The target is a Death-on-curing family protein from the Terrabacteria group.

Target sequence: MEFPTLSDVLSIHRLIVAETGGQSGLRDQGLLESALKAAENRHYYEEADVIACAATYAYHLCMAHAFIDGNKRVAAAVSETFLLINGWQLRMENVALVDMFLKIADGALLRDAIEEAFRHHAVAIGG

Starting nanobody binder, numbered sequentially: DVQLVESGGGLVQPGGSLRLSCAASESLLSIFFIAWYRQGPGEQRELVAVISIIGKSNYADSVKGRFTISRDNAKNMVYLLMSNLRPEDTAVYYCNRLNQSPWGQGTQVTVSS

Folding the sequences together gives this model.
Amino acid sequence: MEFPTLSDVLSIHRLIVAETGGQSGLRDQGLLESALKAAENRHYYEEADVIACAATYAYHLCMAHAFIDGNKRVAAAVSETFLLINGWQLRMENVALVDMFLKIADGALLRDAIEEAFRHHAVAIGG
Amino acid sequence: DVQLVESGGGLVQPGGSLRLSCAASESLLSIFFIAWYRQGPGEQRELVAVISIIGKSNYADSVKGRFTISRDNAKNMVYLLMSNLRPEDTAVYYCNRLNQSPWGQGTQVTVSS
Repeated sequence: MEFPTLSDVLSIHRLIVAETGGQSGLRDQGLLESALKAAENRHYYEEADVIACAATYAYHLCMAHAFIDGNKRVAAAVSETFLLINGWQLRMENVALVDMFLKIADGALLRDAIEEAFRHHAVAIGG
Repeated sequence: DVQLVESGGGLVQPGGSLRLSCAASESLLSIFFIAWYRQGPGEQRELVAVISIIGKSNYADSVKGRFTISRDNAKNMVYLLMSNLRPEDTAVYYCNRLNQSPWGQGTQVTVSS
């Protein structure tokens, strides 16, 4: 299982801010590192699969508020990148994906529900 | 809005090679994922290769070891290098931002002896 590095996530955030015009800046690197470790620890200690780890990224990055701007978009981009590099594609319309991350940010969608949604929409590359 | 235009298709013999090109109308640095899909006659469109903004790639099992996706951010180009082509690789090939409308016209690849 391949995990994105801190450097990868910072690069993704930089590109998001450049595209949207939002304010750059990392508010708290410790919160970001903790969110990234949450997914890795689930794999290491709980034997979580790719889908479960992707949902863990989506939840914790979205809720960590580690960046000044772009936290939801970083969470979406990192979780989808993680899925793709580990052999999965999400068959979700962009509108549905945006709506899901809005609900995560509002506290209306919790980690187990995100995981179920990803399992429903994830298709193996080549499958 | 980013437009992606496919080119480089053609007729090739089995065992041959072909390089497809995907030209982006905007900087690739604003595009998180670009994938190559193909659609054979009467078939659904299938993902064959994907490359992320961080440069990592993945492939369908049917093309793994024969196809290579790459991106050239300076030229705003994504490529699909196809080697050891087989008749079953015959399809219209599309590049896309991960199954997002609208789709381009695609580029036809025909592998025939």

None of these binders has been made or tested, and all structures and binding effects are computed predictions.

## Isoleucine 54 to arginine

Binder Ile54, in CDR2, rests against Asp8 and Ile12 on a target helix. Its replacement by arginine is predicted to be highly detrimental to binding relative to the baseline, here the starting design. The variant has no reliable modelled pose, but a long, charged side chain probably fits poorly against the nonpolar target Ile12.

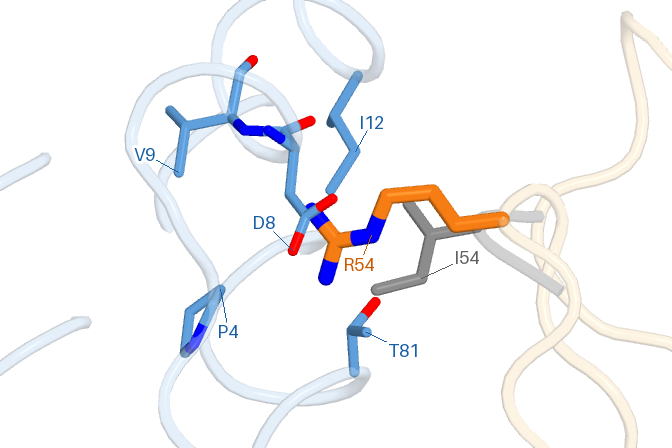
Isoleucine 54 (gray) to arginine (orange), overlaid on the baseline pose, with target Pro4, Asp8, Val9, Ile12 and Thr81 in blue. Throughout, dashed lines are the polar contacts of just the one model drawn; the discussion ignores those that don't recur across predictions.

## Leucine 29 to serine

In CDR1, binder Leu29 only grazes target Leu15. The serine variant is predicted to bind about as well as the baseline and is not kept. Serine makes the same marginal contact, and binder Leu98 gains one with target Glu80. The leucine apparently contributes little in this pose.

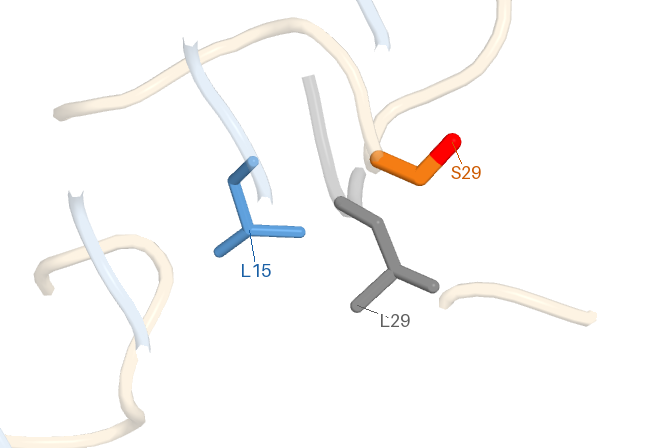
Leucine 29 to serine, with target Leu15.

## Lysine 56 to methionine

Binder Lys56, in CDR2, forms a salt bridge with target Glu2 and lies against target Ile85. Predicted affinity after replacement by methionine is essentially unchanged, and the baseline stands. Methionine loses the bridge but retains the nonpolar contact, while binder Phe32 reaches target Ile12. The positive charge therefore seems dispensable.

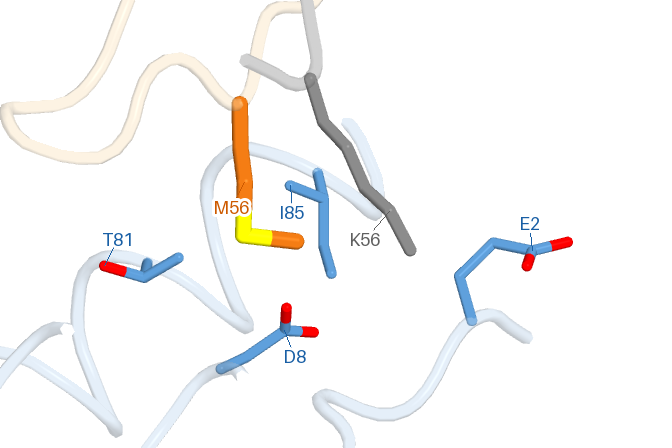
Lysine 56 to methionine, with target Glu2, Asp8, Thr81 and Ile85.

## Isoleucine 54 to asparagine

Asparagine replaces the binder isoleucine that contacts target Asp8 and Ile12. This is expected to harm binding severely, and the variant is discarded. No dependable pose emerges. Since asparagine is uncharged and close to isoleucine in size, lost hydrophobic packing is a plausible cause.

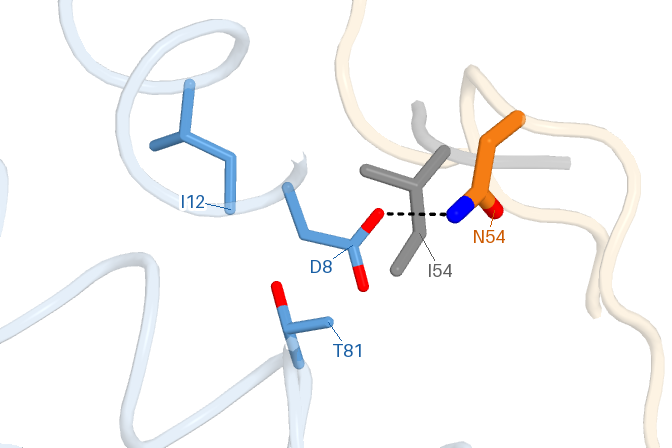
Isoleucine 54 to asparagine, with target Asp8, Ile12 and Thr81.

## Serine 30 to threonine

Binder Ser30, in CDR1, sits against target Glu19. The threonine variant is modelled as about equally effective, so serine stays. Contact with Glu19 becomes marginal, and binder framework residue Leu47 leaves target Gln89, suggesting that neither contact is critical.

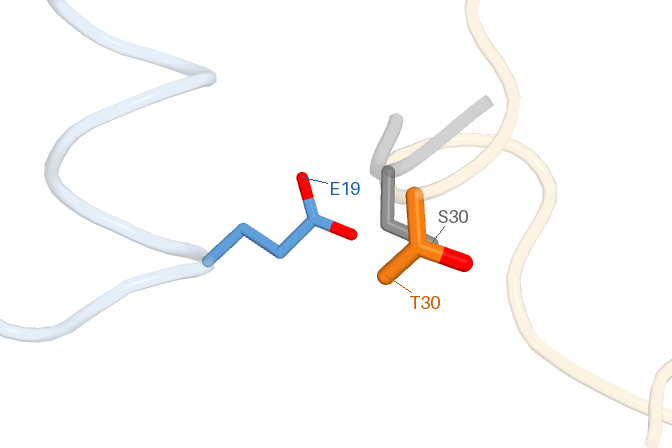
Serine 30 to threonine, with target Glu19.

## Lysine 56 to arginine

Arginine replaces the binder lysine that pairs with target Glu2 and touches target Ile85. Computed affinity is reduced, and the baseline is retained. Arginine still touches Ile85 but forms its salt bridge with target Asp8. These contacts do not explain the loss, although preserving charge is evidently not sufficient.

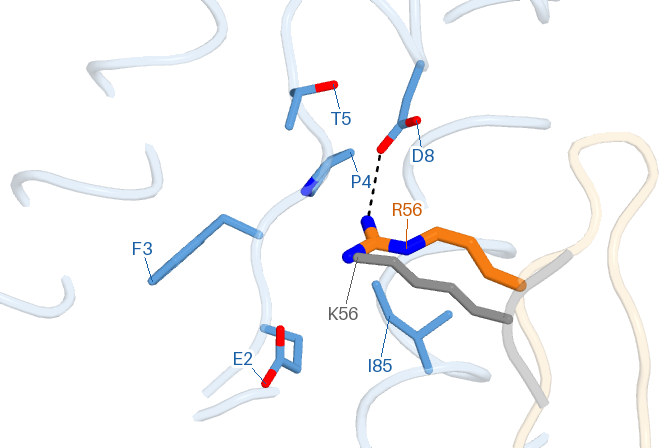
Lysine 56 to arginine, with target Glu2, Phe3, Pro4, Thr5, Asp8 and Ile85.

## Isoleucine 54 to histidine

Binder Ile54, seated on target Asp8 and Ile12, becomes histidine. The replacement is predicted to be strongly detrimental and is dropped. The variant cannot be placed on the target with confidence. Three polar side chains of different shapes now give the same result, which points to a need for nonpolar packing here.

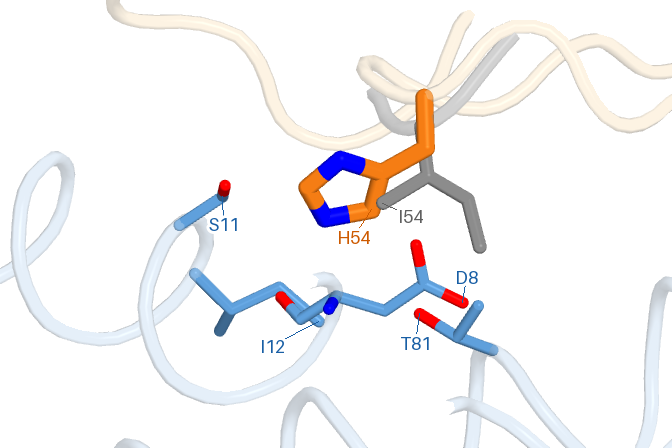
Isoleucine 54 to histidine, overlaid on the baseline pose, with target Asp8, Ser11, Ile12 and Thr81.

## Serine 101 to glycine

Binder Ser101, in CDR3, has no persistent contact with the target. The glycine variant is a stronger predicted binder and becomes the baseline. Glycine makes no lasting contact either, but binder Ile54 gains target Ser11 and binder Leu47 loses target Gln89. The effect may be indirect, with glycine's backbone freedom letting the loop settle differently.

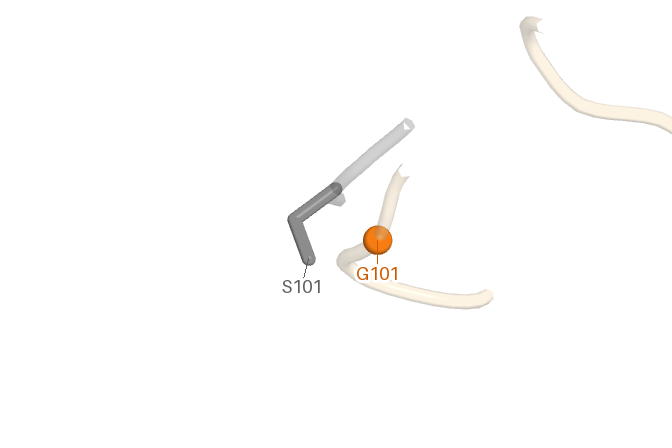
Serine 101 to glycine, with no target residue near enough to draw.

## Serine 30 to glutamine

Glutamine replaces binder Ser30, which lies against target Glu19. Modelled affinity is about the same, and the replacement is not carried forward. The longer side chain only brushes Glu19, so its extra reach seems to offer nothing.

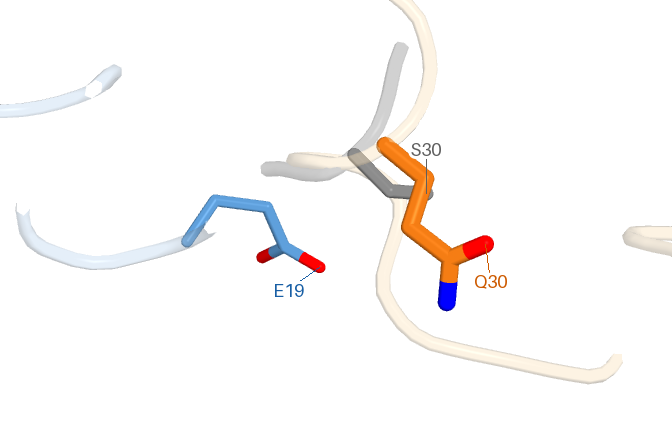
Serine 30 to glutamine, with target Glu19.

## Serine 30 to histidine and phenylalanine 32 to valine

Two binder CDR1 residues change together: Ser30, which touches target Glu19, and Phe32, which covers target Ile16 and Ala77. The pair is expected to be very detrimental to binding and is not kept.

His30 maintains the Glu19 contact, whereas Val32 loses Ile16 and scarcely reaches Ala77. Binder Leu98 and Gln100 gain contacts with target Leu84 and Asn94, respectively, binder Asn99 hydrogen-bonds to target Glu80, and binder Ile54 loses target Ser11. Lost aromatic packing or the added histidine ring could be responsible, and this variant cannot separate them.

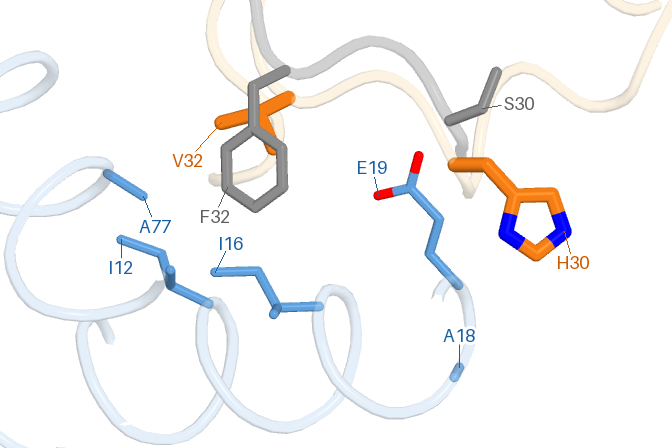
Serine 30 to histidine and phenylalanine 32 to valine, with target Ile12, Ile16, Ala18, Glu19 and Ala77.

## Lysine 56 to tyrosine

In the current baseline, binder Lys56 forms its salt bridge with target Asp8 and still touches target Ile85. The tyrosine variant is predicted to bind more strongly and becomes the baseline.

Tyr56 hydrogen-bonds to target Asp8 and lies against target Asp8, Thr81 and Ile85. Elsewhere, binder Asn99 gains a hydrogen bond to target Gln89, and binder Ile54 loses target Ser11. Tyrosine probably suits this mixed surface because its ring covers nonpolar atoms while its hydroxyl engages the carboxylate, a combination methionine cannot offer.

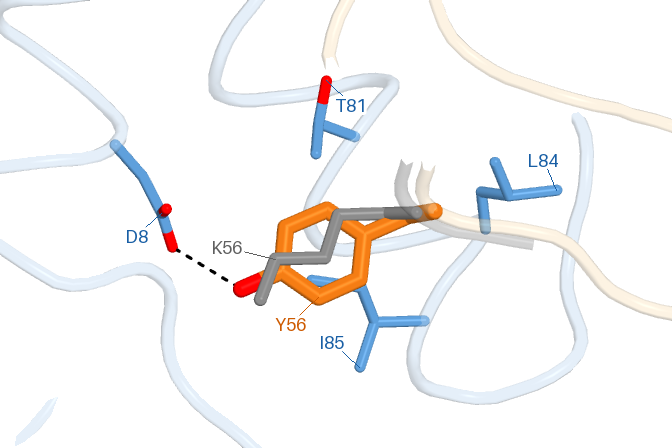
Lysine 56 to tyrosine, with target Asp8, Thr81, Leu84 and Ile85.

## Isoleucine 53 to phenylalanine and leucine 98 to histidine

Binder Ile53, in CDR2, contacts target Leu15, and binder Leu98, in CDR3, contacts target Gln89. Predicted affinity after both replacements is greatly reduced, so the baseline stands.

Phe53 keeps Leu15 and adds target Ile12, while His98 merely skims target Glu80, Gln89 and Leu90. Binder Asn99 loses its hydrogen bonds to Gln89 and the Leu90 backbone, although binder Tyr37 gains one to Gln89. Loosening of CDR3 from this target strand is a plausible cause, but neither replacement is tested alone.

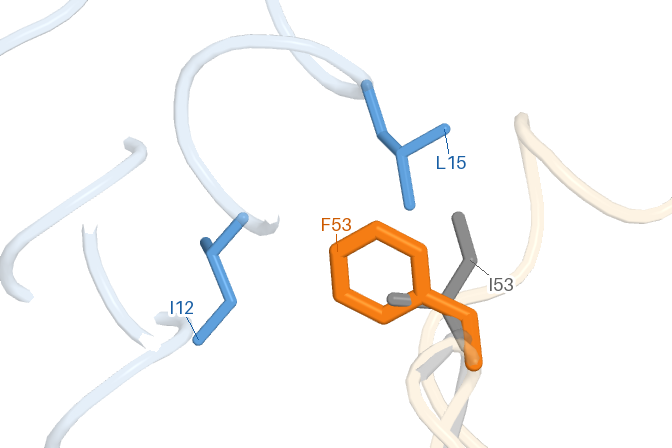
Isoleucine 53 to phenylalanine, with target Ile12 and Leu15.

## Serine 30 to alanine and serine 52 to asparagine

Binder Ser30 now only grazes target Glu19, and binder Ser52, in CDR2, hardly reaches target Leu84. Together the replacements are predicted to benefit binding, and both enter the baseline.

Ala30 sits against Glu19, and Asn52 hydrogen-bonds to target Thr81. Binder Ile54 and Asn58 gain contacts with target Ser11 and Leu84, respectively, while binder Phe32 loses target Ile16 and binder Phe33 and Tyr56 lose Thr81. The new hydrogen bond and the closer fit of alanine may both help, but their shares are unresolved.

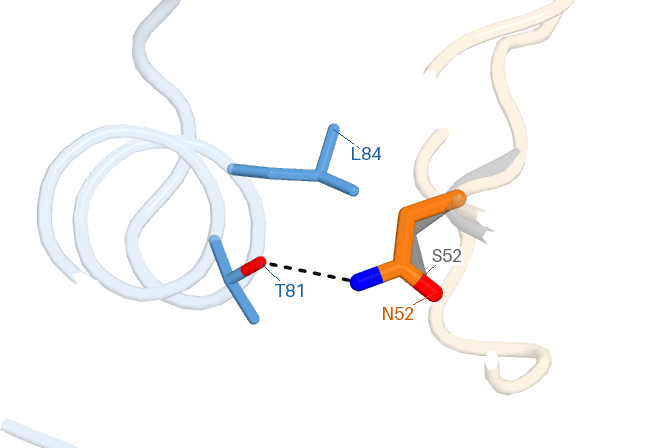
Serine 52 to asparagine, with target Thr81 and Leu84.

## Phenylalanine 33 to leucine

Binder Phe33, in CDR1, lies across Glu80 and Leu84 on a target helix. The leucine variant is computed to be a stronger binder and becomes the baseline.

Leu33 keeps only the Glu80 contact. Binder Asn52 now meets Leu84, binder Asn58 stops packing against it, and binder Phe32 loses target Ile12. The smaller side chain may leave room for Asn52 to settle against the helix.

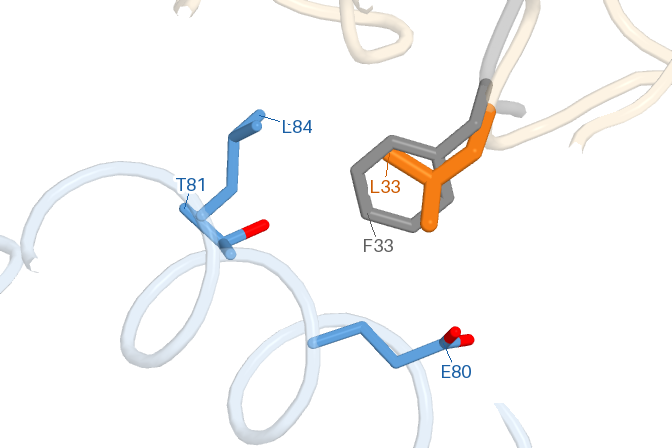
Phenylalanine 33 to leucine, with target Glu80, Thr81 and Leu84.

## Leucine 98 to aspartate

Aspartate replaces binder Leu98, which rests on target Gln89. Expected affinity is reduced, and leucine is retained. Asp98 makes no stable target contact, binder Asn99 loses its hydrogen bonds to target Gln89 and Leu90, and binder Ala30 loses target Glu19. The same bonds disappear in the variant containing His98, suggesting that leucine holds CDR3 against the strand.

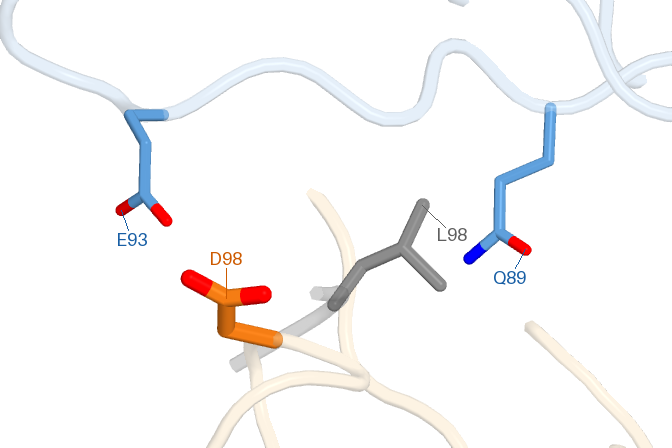
Leucine 98 to aspartate, with target Gln89 and Glu93.

## Leucine 29 to glutamine

In this baseline, binder Leu29 is seated against target Leu15 and Glu19. Replacement by glutamine is predicted to be highly detrimental and is not adopted. Gln29 touches both only lightly, and binder Asn99 loses its hydrogen bond to target Gln89. Serine's earlier tolerance probably reflects a pose in which leucine has little packing to lose.

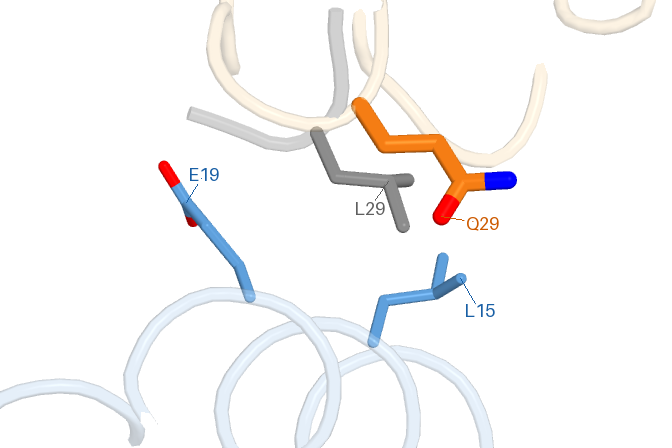
Leucine 29 to glutamine, with target Leu15 and Glu19.

## Phenylalanine 32 to valine

Binder Phe32 now rests only on target Ala77. The valine variant is predicted to bind about as well, and the baseline is unchanged. Valine preserves that contact, binder Ile53 gains target Ile12, and binder Leu98 loses target Gln89. The ring appears unnecessary here. This casts suspicion on binder His30 in the earlier pair, although the baselines differ.

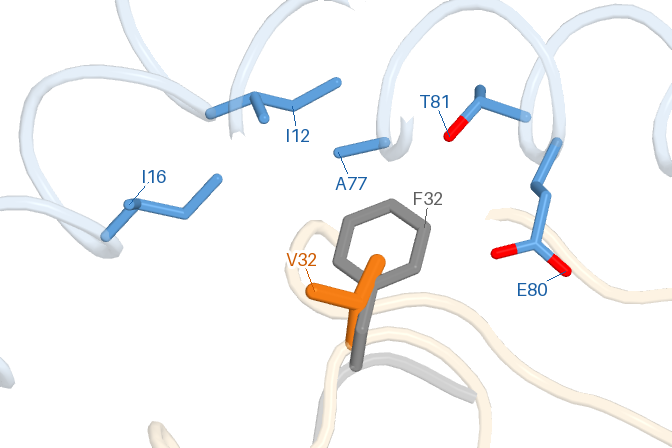
Phenylalanine 32 to valine, with target Ile12, Ile16, Ala77, Glu80 and Thr81.

## Final design and target preferences

The best design combines serine 30 to alanine, phenylalanine 33 to leucine, serine 52 to asparagine, lysine 56 to tyrosine and serine 101 to glycine. It is predicted to bind far better than the starting design, with a confidently modelled interface.

Final sequence: DVQLVESGGGLVQPGGSLRLSCAASESLLAIFLIAWYRQGPGEQRELVAVINIIGYSNYADSVKGRFTISRDNAKNMVYLLMSNLRPEDTAVYYCNRLNQGPWGQGTQVTVSS

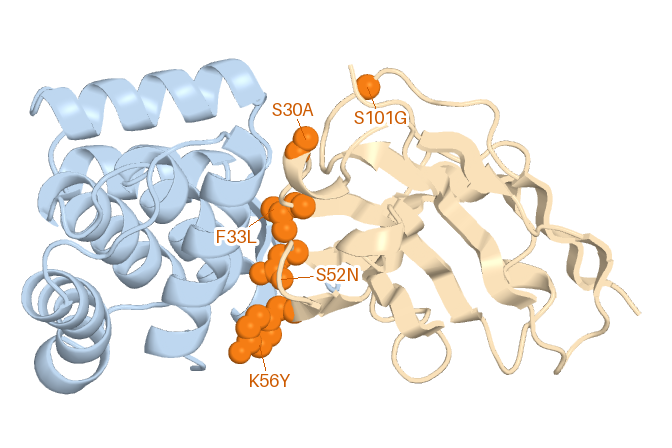
The final complex, with the target in pale blue, the binder in pale orange and side chains that differ from the start as orange spheres.

The predictions favor a binder that covers the target helices with aliphatic side chains and adds well-placed hydrogen bonds. Binder Ile54 lies on target Asp8, Ser11 and Ile12, while binder Leu29 and Ile53 cover target Leu15. Tyrosine is preferred at binder position 56, spanning target Asp8, Thr81 and Ile85, and leucine is preferred to phenylalanine at 33, beside target Glu80. Binder Ala30 and Asn52 are favored as a pair, meeting target Glu19 and Thr81, respectively. In CDR3, Leu98 and Asn99 engage the target strand at Gln89 and Leu90, and glycine at 101 appears to help indirectly.

The predictions disfavor polar or charged residues at binder position 54, arginine at 56, aspartate at 98, and glutamine at 29 once the leucine there is engaged. They also argue against pairing His30 with Val32, or Phe53 with His98. Although the target site carries several acidic residues, neither arginine replacement improves predicted binding, and the modelled gains all come from uncharged residues.